Client: The target is the ribonuclease VapC from Chloroflexales, possibly just one domain of it, and I have a 94-residue minibinder.

Target sequence: MRIYLDTCTLHRPLDDRTQLRIALEADAVLTLLTLCAQGTLTLVVSAVNAFETARNPRPQRALFVQAIMARAAEYIPLTDEIEARAQELERAGVKAIDALHWATAEAAGVDRFCTCDDRFYRKMKAVPGVTLKAVTPLELIQEVVPC

Starting design: EEEDDEDEDEEDEEEFMDLLLYLIQNADDISDEELSEALERLVDLAHSEENMDFLLAIVFFFFPNSEEAKELVRAYAPDNKSIVSAIILEIVEQ

Predicted complex (target, then binder):
Amino acid sequence: MRIYLDTCTLHRPLDDRTQLRIALEADAVLTLLTLCAQGTLTLVVSAVNAFETARNPRPQRALFVQAIMARAAEYIPLTDEIEARAQELERAGVKAIDALHWATAEAAGVDRFCTCDDRFYRKMKAVPGVTLKAVTPLELIQEVVPC
Amino acid sequence: EEEDDEDEDEEDEEEFMDLLLYLIQNADDISDEELSEALERLVDLAHSEENMDFLLAIVFFFFPNSEEAKELVRAYAPDNKSIVSAIILEIVEQ
């Protein structure tokens, strides 16, 4: 199973974990990264992750995400096709950076798009005719970890 | 009474994060001996289950074939109650 995480989800483990929801999401993201290291999951990252990370004003977050990206199995460059698809999504009301993430994951043919962003998650769940599945980290853990 | 225990824990947490990020940045160049020394210090600085879970997950991610990392998991993951520690322990015990 090939998975794509947007950048805010990749650095969730460094967020303020005194909030229970953030702590649970951080635990789920760390578990997903563990499964990637084992080889059960395949981590796909992108030029969009790299763009955001290069502009992150918090050096600890930037270093952490850069290091994760260096160990990812696949790196997806930004292409004209991805940009054109992202513009379609923007016209449909998706924020520019979120549209780039989604278009990149679509072009890569990943099995799951994993995000902690509730608004983005709900918006993409409502788009008809897409084959790419949006999941939260907790939902993805439930799919891939046996009960 | 000299220092507040909370102030000491904050200093240790800062050192924990600094050392962990140093290890991550140098993961390709660090020797087994340097890794072992860093892990011992990181354990001494980790004062919470959350920081232990983070340590175990990150070390396993960057050093998945390291016997030092596997030994750390076996020693500390059983005491933790998180999903990530349970999964890492299961993987290592296979």

What is the site like?

Consultant: It is mostly helical, with hydrophobic residues such as L14, L30, F64 and I68 alongside charged R17, D27 and R71. The binder meets it with helices 1, 3 and 5. All structures and binding effects here are model predictions, not experimental findings.

Client: How does the mutant M17L/I91K compare with the start?

Consultant: It ranks far worse. Binder L17 leans more firmly on target L14 and Q60 than methionine does, and K91 keeps the contact with target Q38. However, the backbone of binder I83 and V84 loses its hydrogen bonds to target D27. That may outweigh the gain, though either replacement could be responsible.

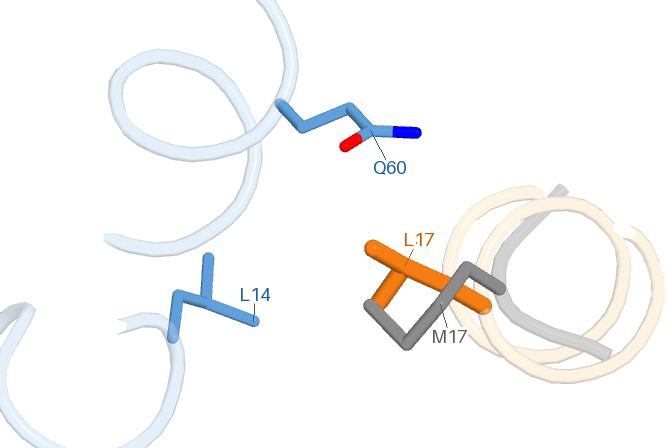
M17L beside target L14 and Q60, with the old side chain gray, the new one orange and target residues blue. In every panel, a dashed line is a polar contact in that particular model; the description keeps to bonds found in a majority of the models.

Client: What about F61K/S82T/V84I?

Consultant: This ranks far worse, and its placement is too uncertain to read contacts. In the starting design, binder F61 lies against target L33, A37, I68 and R71, a largely nonpolar setting that probably suits lysine poorly. Binder V84 sits against target D27, L30 and T31, and S82 only grazes D27. Their replacements may contribute too.

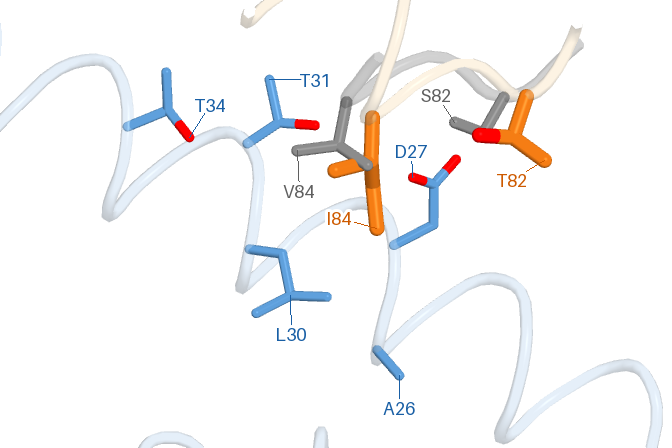
V84I and S82T laid onto the earlier pose, near target A26, D27, L30, T31 and T34.

Client: And A27K/F54I?

Consultant: Again the mutant ranks far worse, with no reliable binding position. Binder F54 normally spans target P13, L14, L30 and F64, which a smaller isoleucine may not manage. Lysine at binder position 27 could also put a positive charge near target R71.

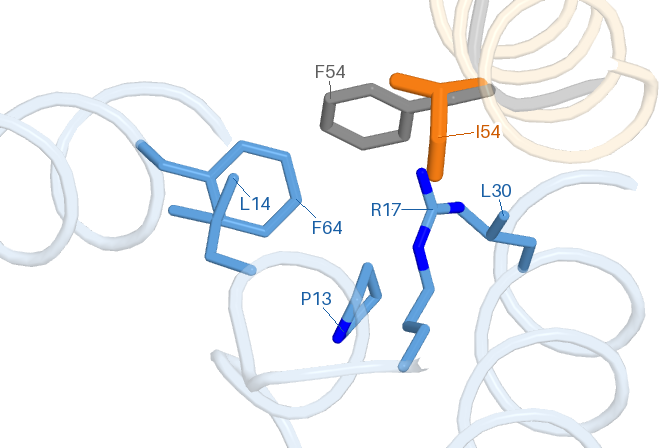
F54I laid onto the earlier pose, among target P13, L14, R17, L30 and F64.

Client: Where does L21T/I58L/I83N land?

Consultant: It ranks far worse than the start. In helix 5, binder N83 gives up isoleucine's contacts with target T31 and I141 and the backbone hydrogen bond to D27. Binder T21 touches target L63 instead of Q60. Binder L58 still meets target F64, but nearby F54 loses target P13 and L30. The weakening looks widespread.

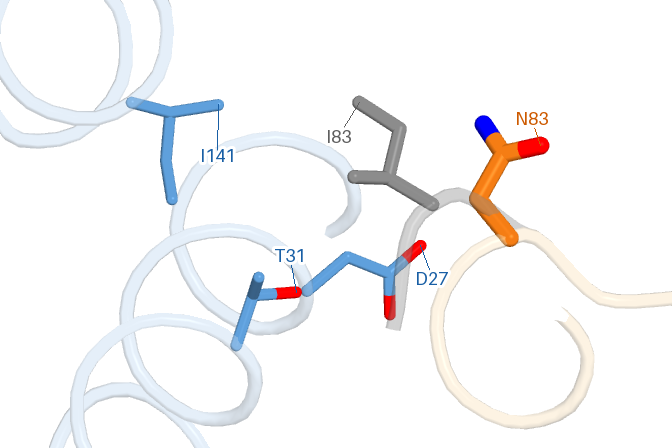
I83N with target D27, T31 and I141.

Client: What happens with L20M/I24V/S48D?

Consultant: It ranks better and becomes the current lead. In helix 1, binder M20 reaches target F64, where leucine makes no lasting contact. Binder V24 keeps target A67 and adds F64, and L21 gains L63 and F64, although Q25 largely lets go of L63. Binder D48 stays clear of the target. Closer hydrophobic packing around the F64 ring is a plausible reason, but no replacement is isolated.

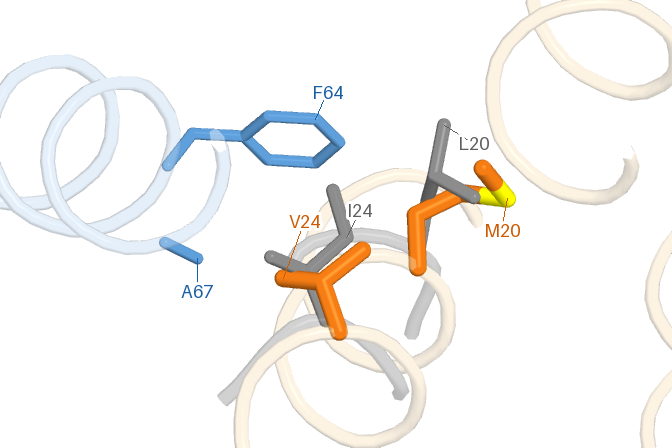
I24V and L20M beside target F64 and A67.

Client: From that lead, how does N51L/I83V do?

Consultant: This pair ranks worse. Binder L51 drops asparagine's faint contact with target R17, and V83 loses target D27 and T31. The backbone hydrogen bonds from binder V84 to those residues go too, while binder D53 comes near the like-charged target D27. Helix 5 seems less well seated.

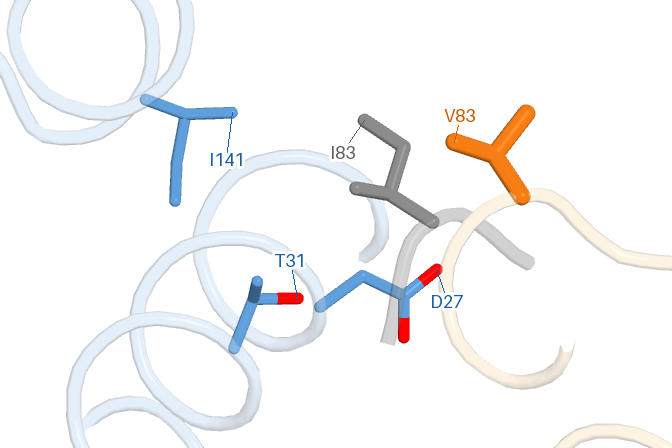
I83V with target D27, T31 and I141.

Client: What about V24I/F54L/S82N?

Consultant: Against the current lead, it ranks far worse. Binder L54 retains only target L30 of the patch that phenylalanine covers, again suggesting a need for the broad ring. Restoring isoleucine at binder position 24 loses target F64. Binder N82 makes no lasting contact, and the neighbouring backbone loses its bonds to target D27.

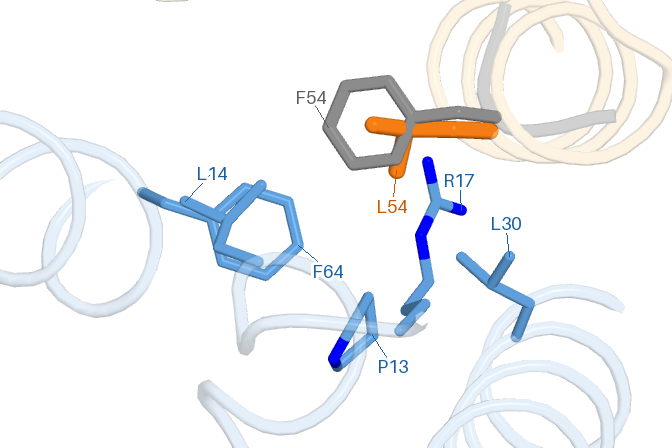
F54L among target P13, L14, R17, L30 and F64.

Client: And D32P/N65D/I87T?

Consultant: The ranking is about the same, so the lead stays. Binder positions 32 and 65 are off the interface before and after. Binder T87 keeps target T31 and trades V145 for L35. Threonine is branched like isoleucine, which may help it fit despite its hydroxyl.

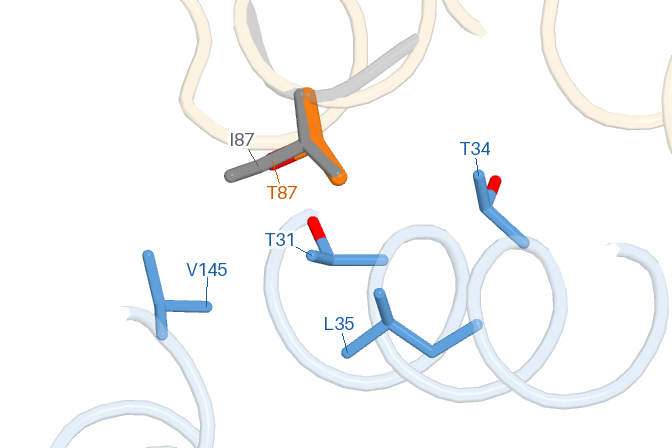
I87T near target T31, T34, L35 and V145.

Client: How does M20H/I58A fare?

Consultant: It ranks far worse, and the model cannot place it with confidence. Both original binder residues touch target F64. Alanine probably leaves a gap there, while histidine is more polar and less pliable than methionine.

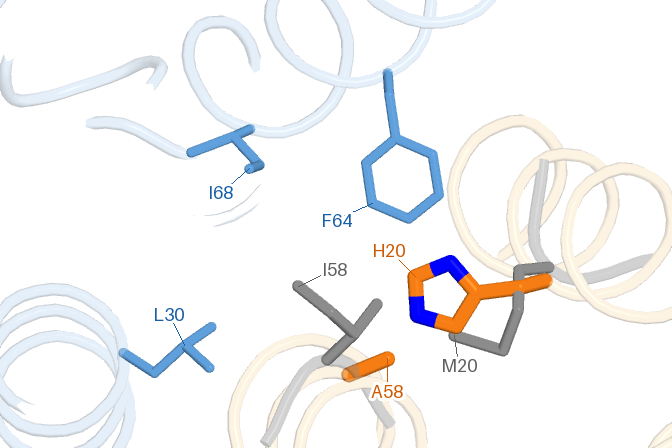
I58A and M20H laid onto the earlier pose, near target L30, F64 and I68.

Client: What does M20D/Q25M/V84L give?

Consultant: A mutant that ranks far worse and sits differently. Binder D20 leaves target F64, as one might expect of a charge beside a hydrophobic ring, and M25 meets that ring instead. The hydrogen bond from binder D18 to target Q60 disappears. Binder L84 still touches target L30 and T31 but lacks valine's backbone bonds to D27 and T31.

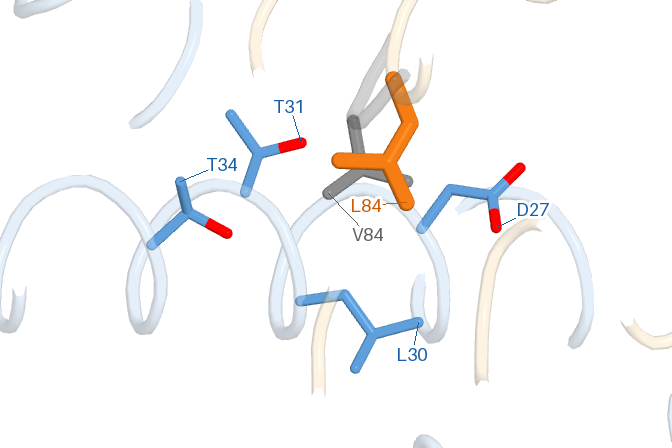
V84L with target D27, L30, T31 and T34.

Client: What about L21D/E50D/I88T?

Consultant: This too ranks far worse, with the binder displaced. Of target Q60, L63 and F64, binder D21 keeps only L63. The shorter D50 no longer reaches target R17, and T88 loses target T34. New contacts form around target Q60, but apparently cannot make up for these losses.

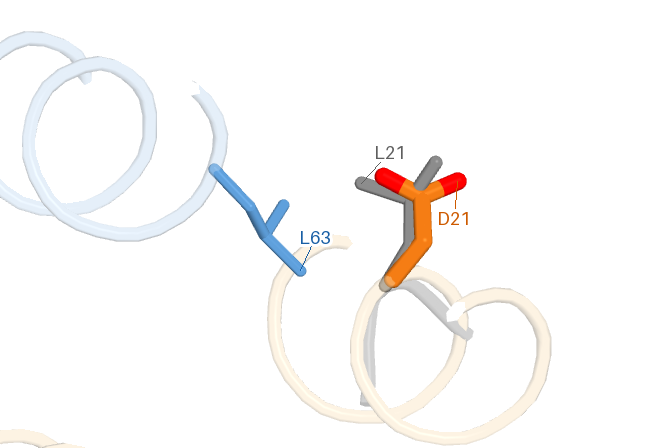
L21D beside target L63, with the old binder laid onto the new pose.

Client: And V24A/I87F?

Consultant: Together they rank far worse. Binder A24 keeps target F64 but loses A67. Binder F87 adds target L35 to T31 and V145, yet I83 comes away from target D27 and T31. The bulky ring may unseat helix 5, or alanine may leave helix 1 underpacked.

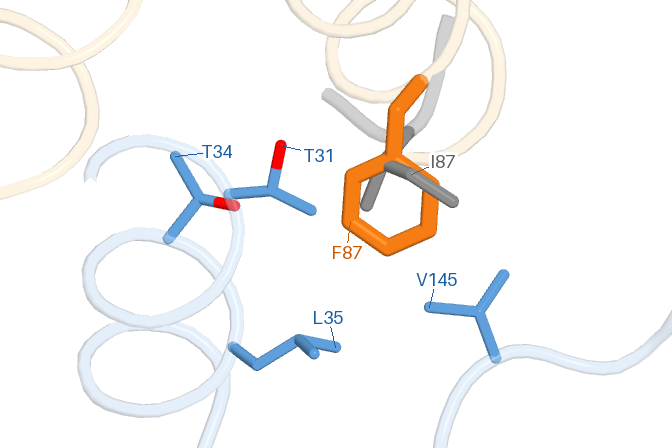
I87F near target T31, T34, L35 and V145.

Client: How about A27T/F62D/V84Q?

Consultant: It ranks far worse, and no dependable complex emerges. Binder F62 normally rests against target A67, I68 and R71, with a backbone hydrogen bond to R71. Aspartate might pair with that arginine but cannot supply the nonpolar surface. Binder Q84 puts a longer, polar group in valine's place by target L30. The effect of A27T, at the rim, is unclear.

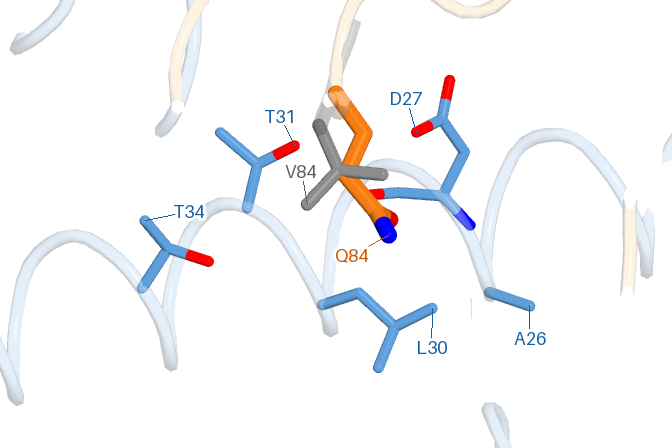
V84Q laid onto the earlier pose, near target A26, D27, L30, T31 and T34.

Client: Where does M17R/L21I stand?

Consultant: It ranks far worse than the current lead. Binder R17 leaves target F64 to touch L14 and hydrogen-bond to its backbone, while I21 keeps leucine's partners. Farther off, helix 5 loses its backbone bonds to target D27, which binder D53 now approaches. The local contacts do not readily explain so large a drop.

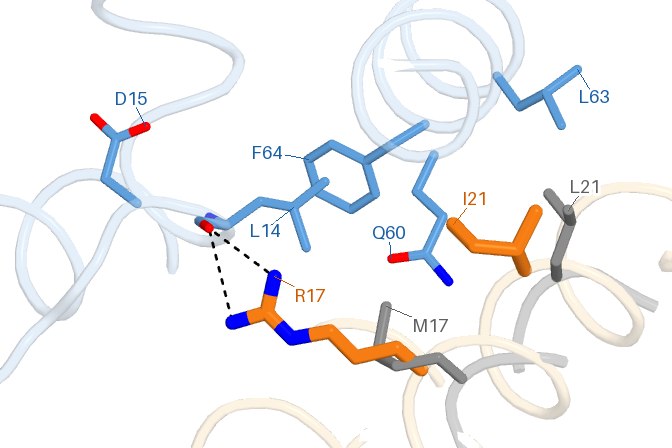
L21I and M17R with target L14, D15, Q60, L63 and F64.

Client: What happens with M17S/F61A/I83Q?

Consultant: The result ranks far worse, without a trustworthy arrangement. Each replacement alters a binder side chain that touches the target: M17 at F64, F61 around L33 and I68, and I83 at T31. Lost hydrophobic surface is the likely cause, but the blame cannot be divided.

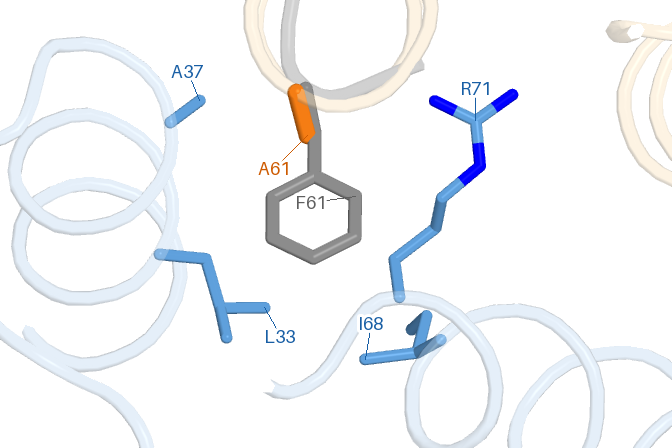
F61A laid onto the earlier pose, among target L33, A37, I68 and R71.

Client: And E50F/I88L?

Consultant: This mutant ranks better and takes over as the current lead. In helix 3, binder F50 keeps glutamate's contact with target R17 and adds A26 and L30. An aromatic ring can lie along arginine while covering nonpolar neighbours, which may explain the gain. Binder I58 also gains target L30, and F60 gains Q38. Binder L88 meets target T34 as isoleucine does, and may share the credit.

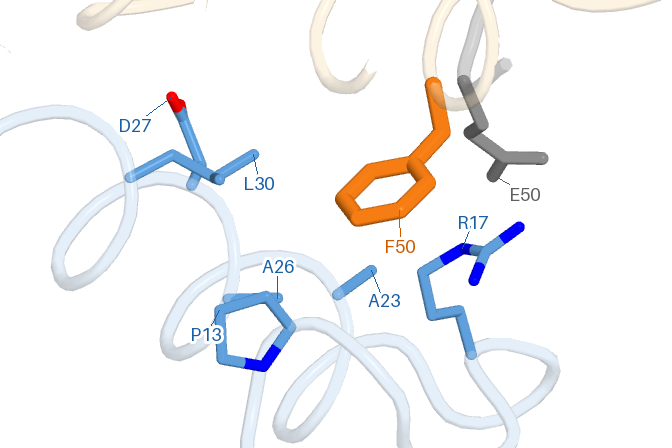
E50F near target P13, R17, A23, A26, D27 and L30.

Client: Which design is best overall?

Consultant: The one carrying L20M/I24V/S48D and E50F/I88L, which ranks far better than the start and has a confidently predicted interface.

Final design: EEEDDEDEDEEDEEEFMDLMLYLVQNADDISDEELSEALERLVDLAHDEFNMDFLLAIVFFFFPNSEEAKELVRAYAPDNKSIVSAILLEIVEQ

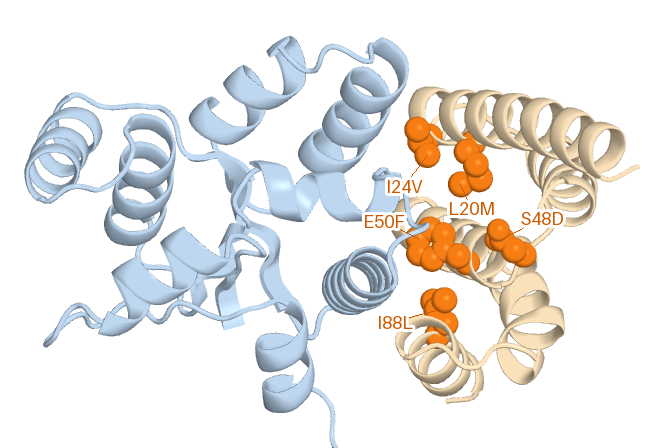
The final complex, with the target pale blue, the binder pale orange and side chains that differ from the start as orange spheres.

Client: So what does this target want from a binder?

Consultant: The predictions favor broad hydrophobic coverage with polar anchors, though every mutant combines replacements, so single-position preferences are inferences. Helix 3 carries the centre. It favors aromatic rings at binder 54, across target P13, L14, L30 and F64, at 61 and 62, around I68 and R71, and at 50, by R17, A26 and L30. Binder I58 fills in between target L30 and F64. Helix 1 favors M17, M20, L21 and a modest valine at 24, all gathered around target F64.

In helix 5, the predictions favor I83 and V84, with their backbone hydrogen-bonded to target D27, and leucine or isoleucine at 88 against target T34. Position 87 appears to accept isoleucine or threonine. The best design also links binder D18, D28 and N51 to target Q60, R17's fellow arginine R71, and R17 itself, respectively.

The predictions argue against shrinking the central rings, placing charges against the hydrophobic patch, bringing binder D53 close to target D27, or gaining a local contact at the cost of helix 5's backbone hydrogen bonds.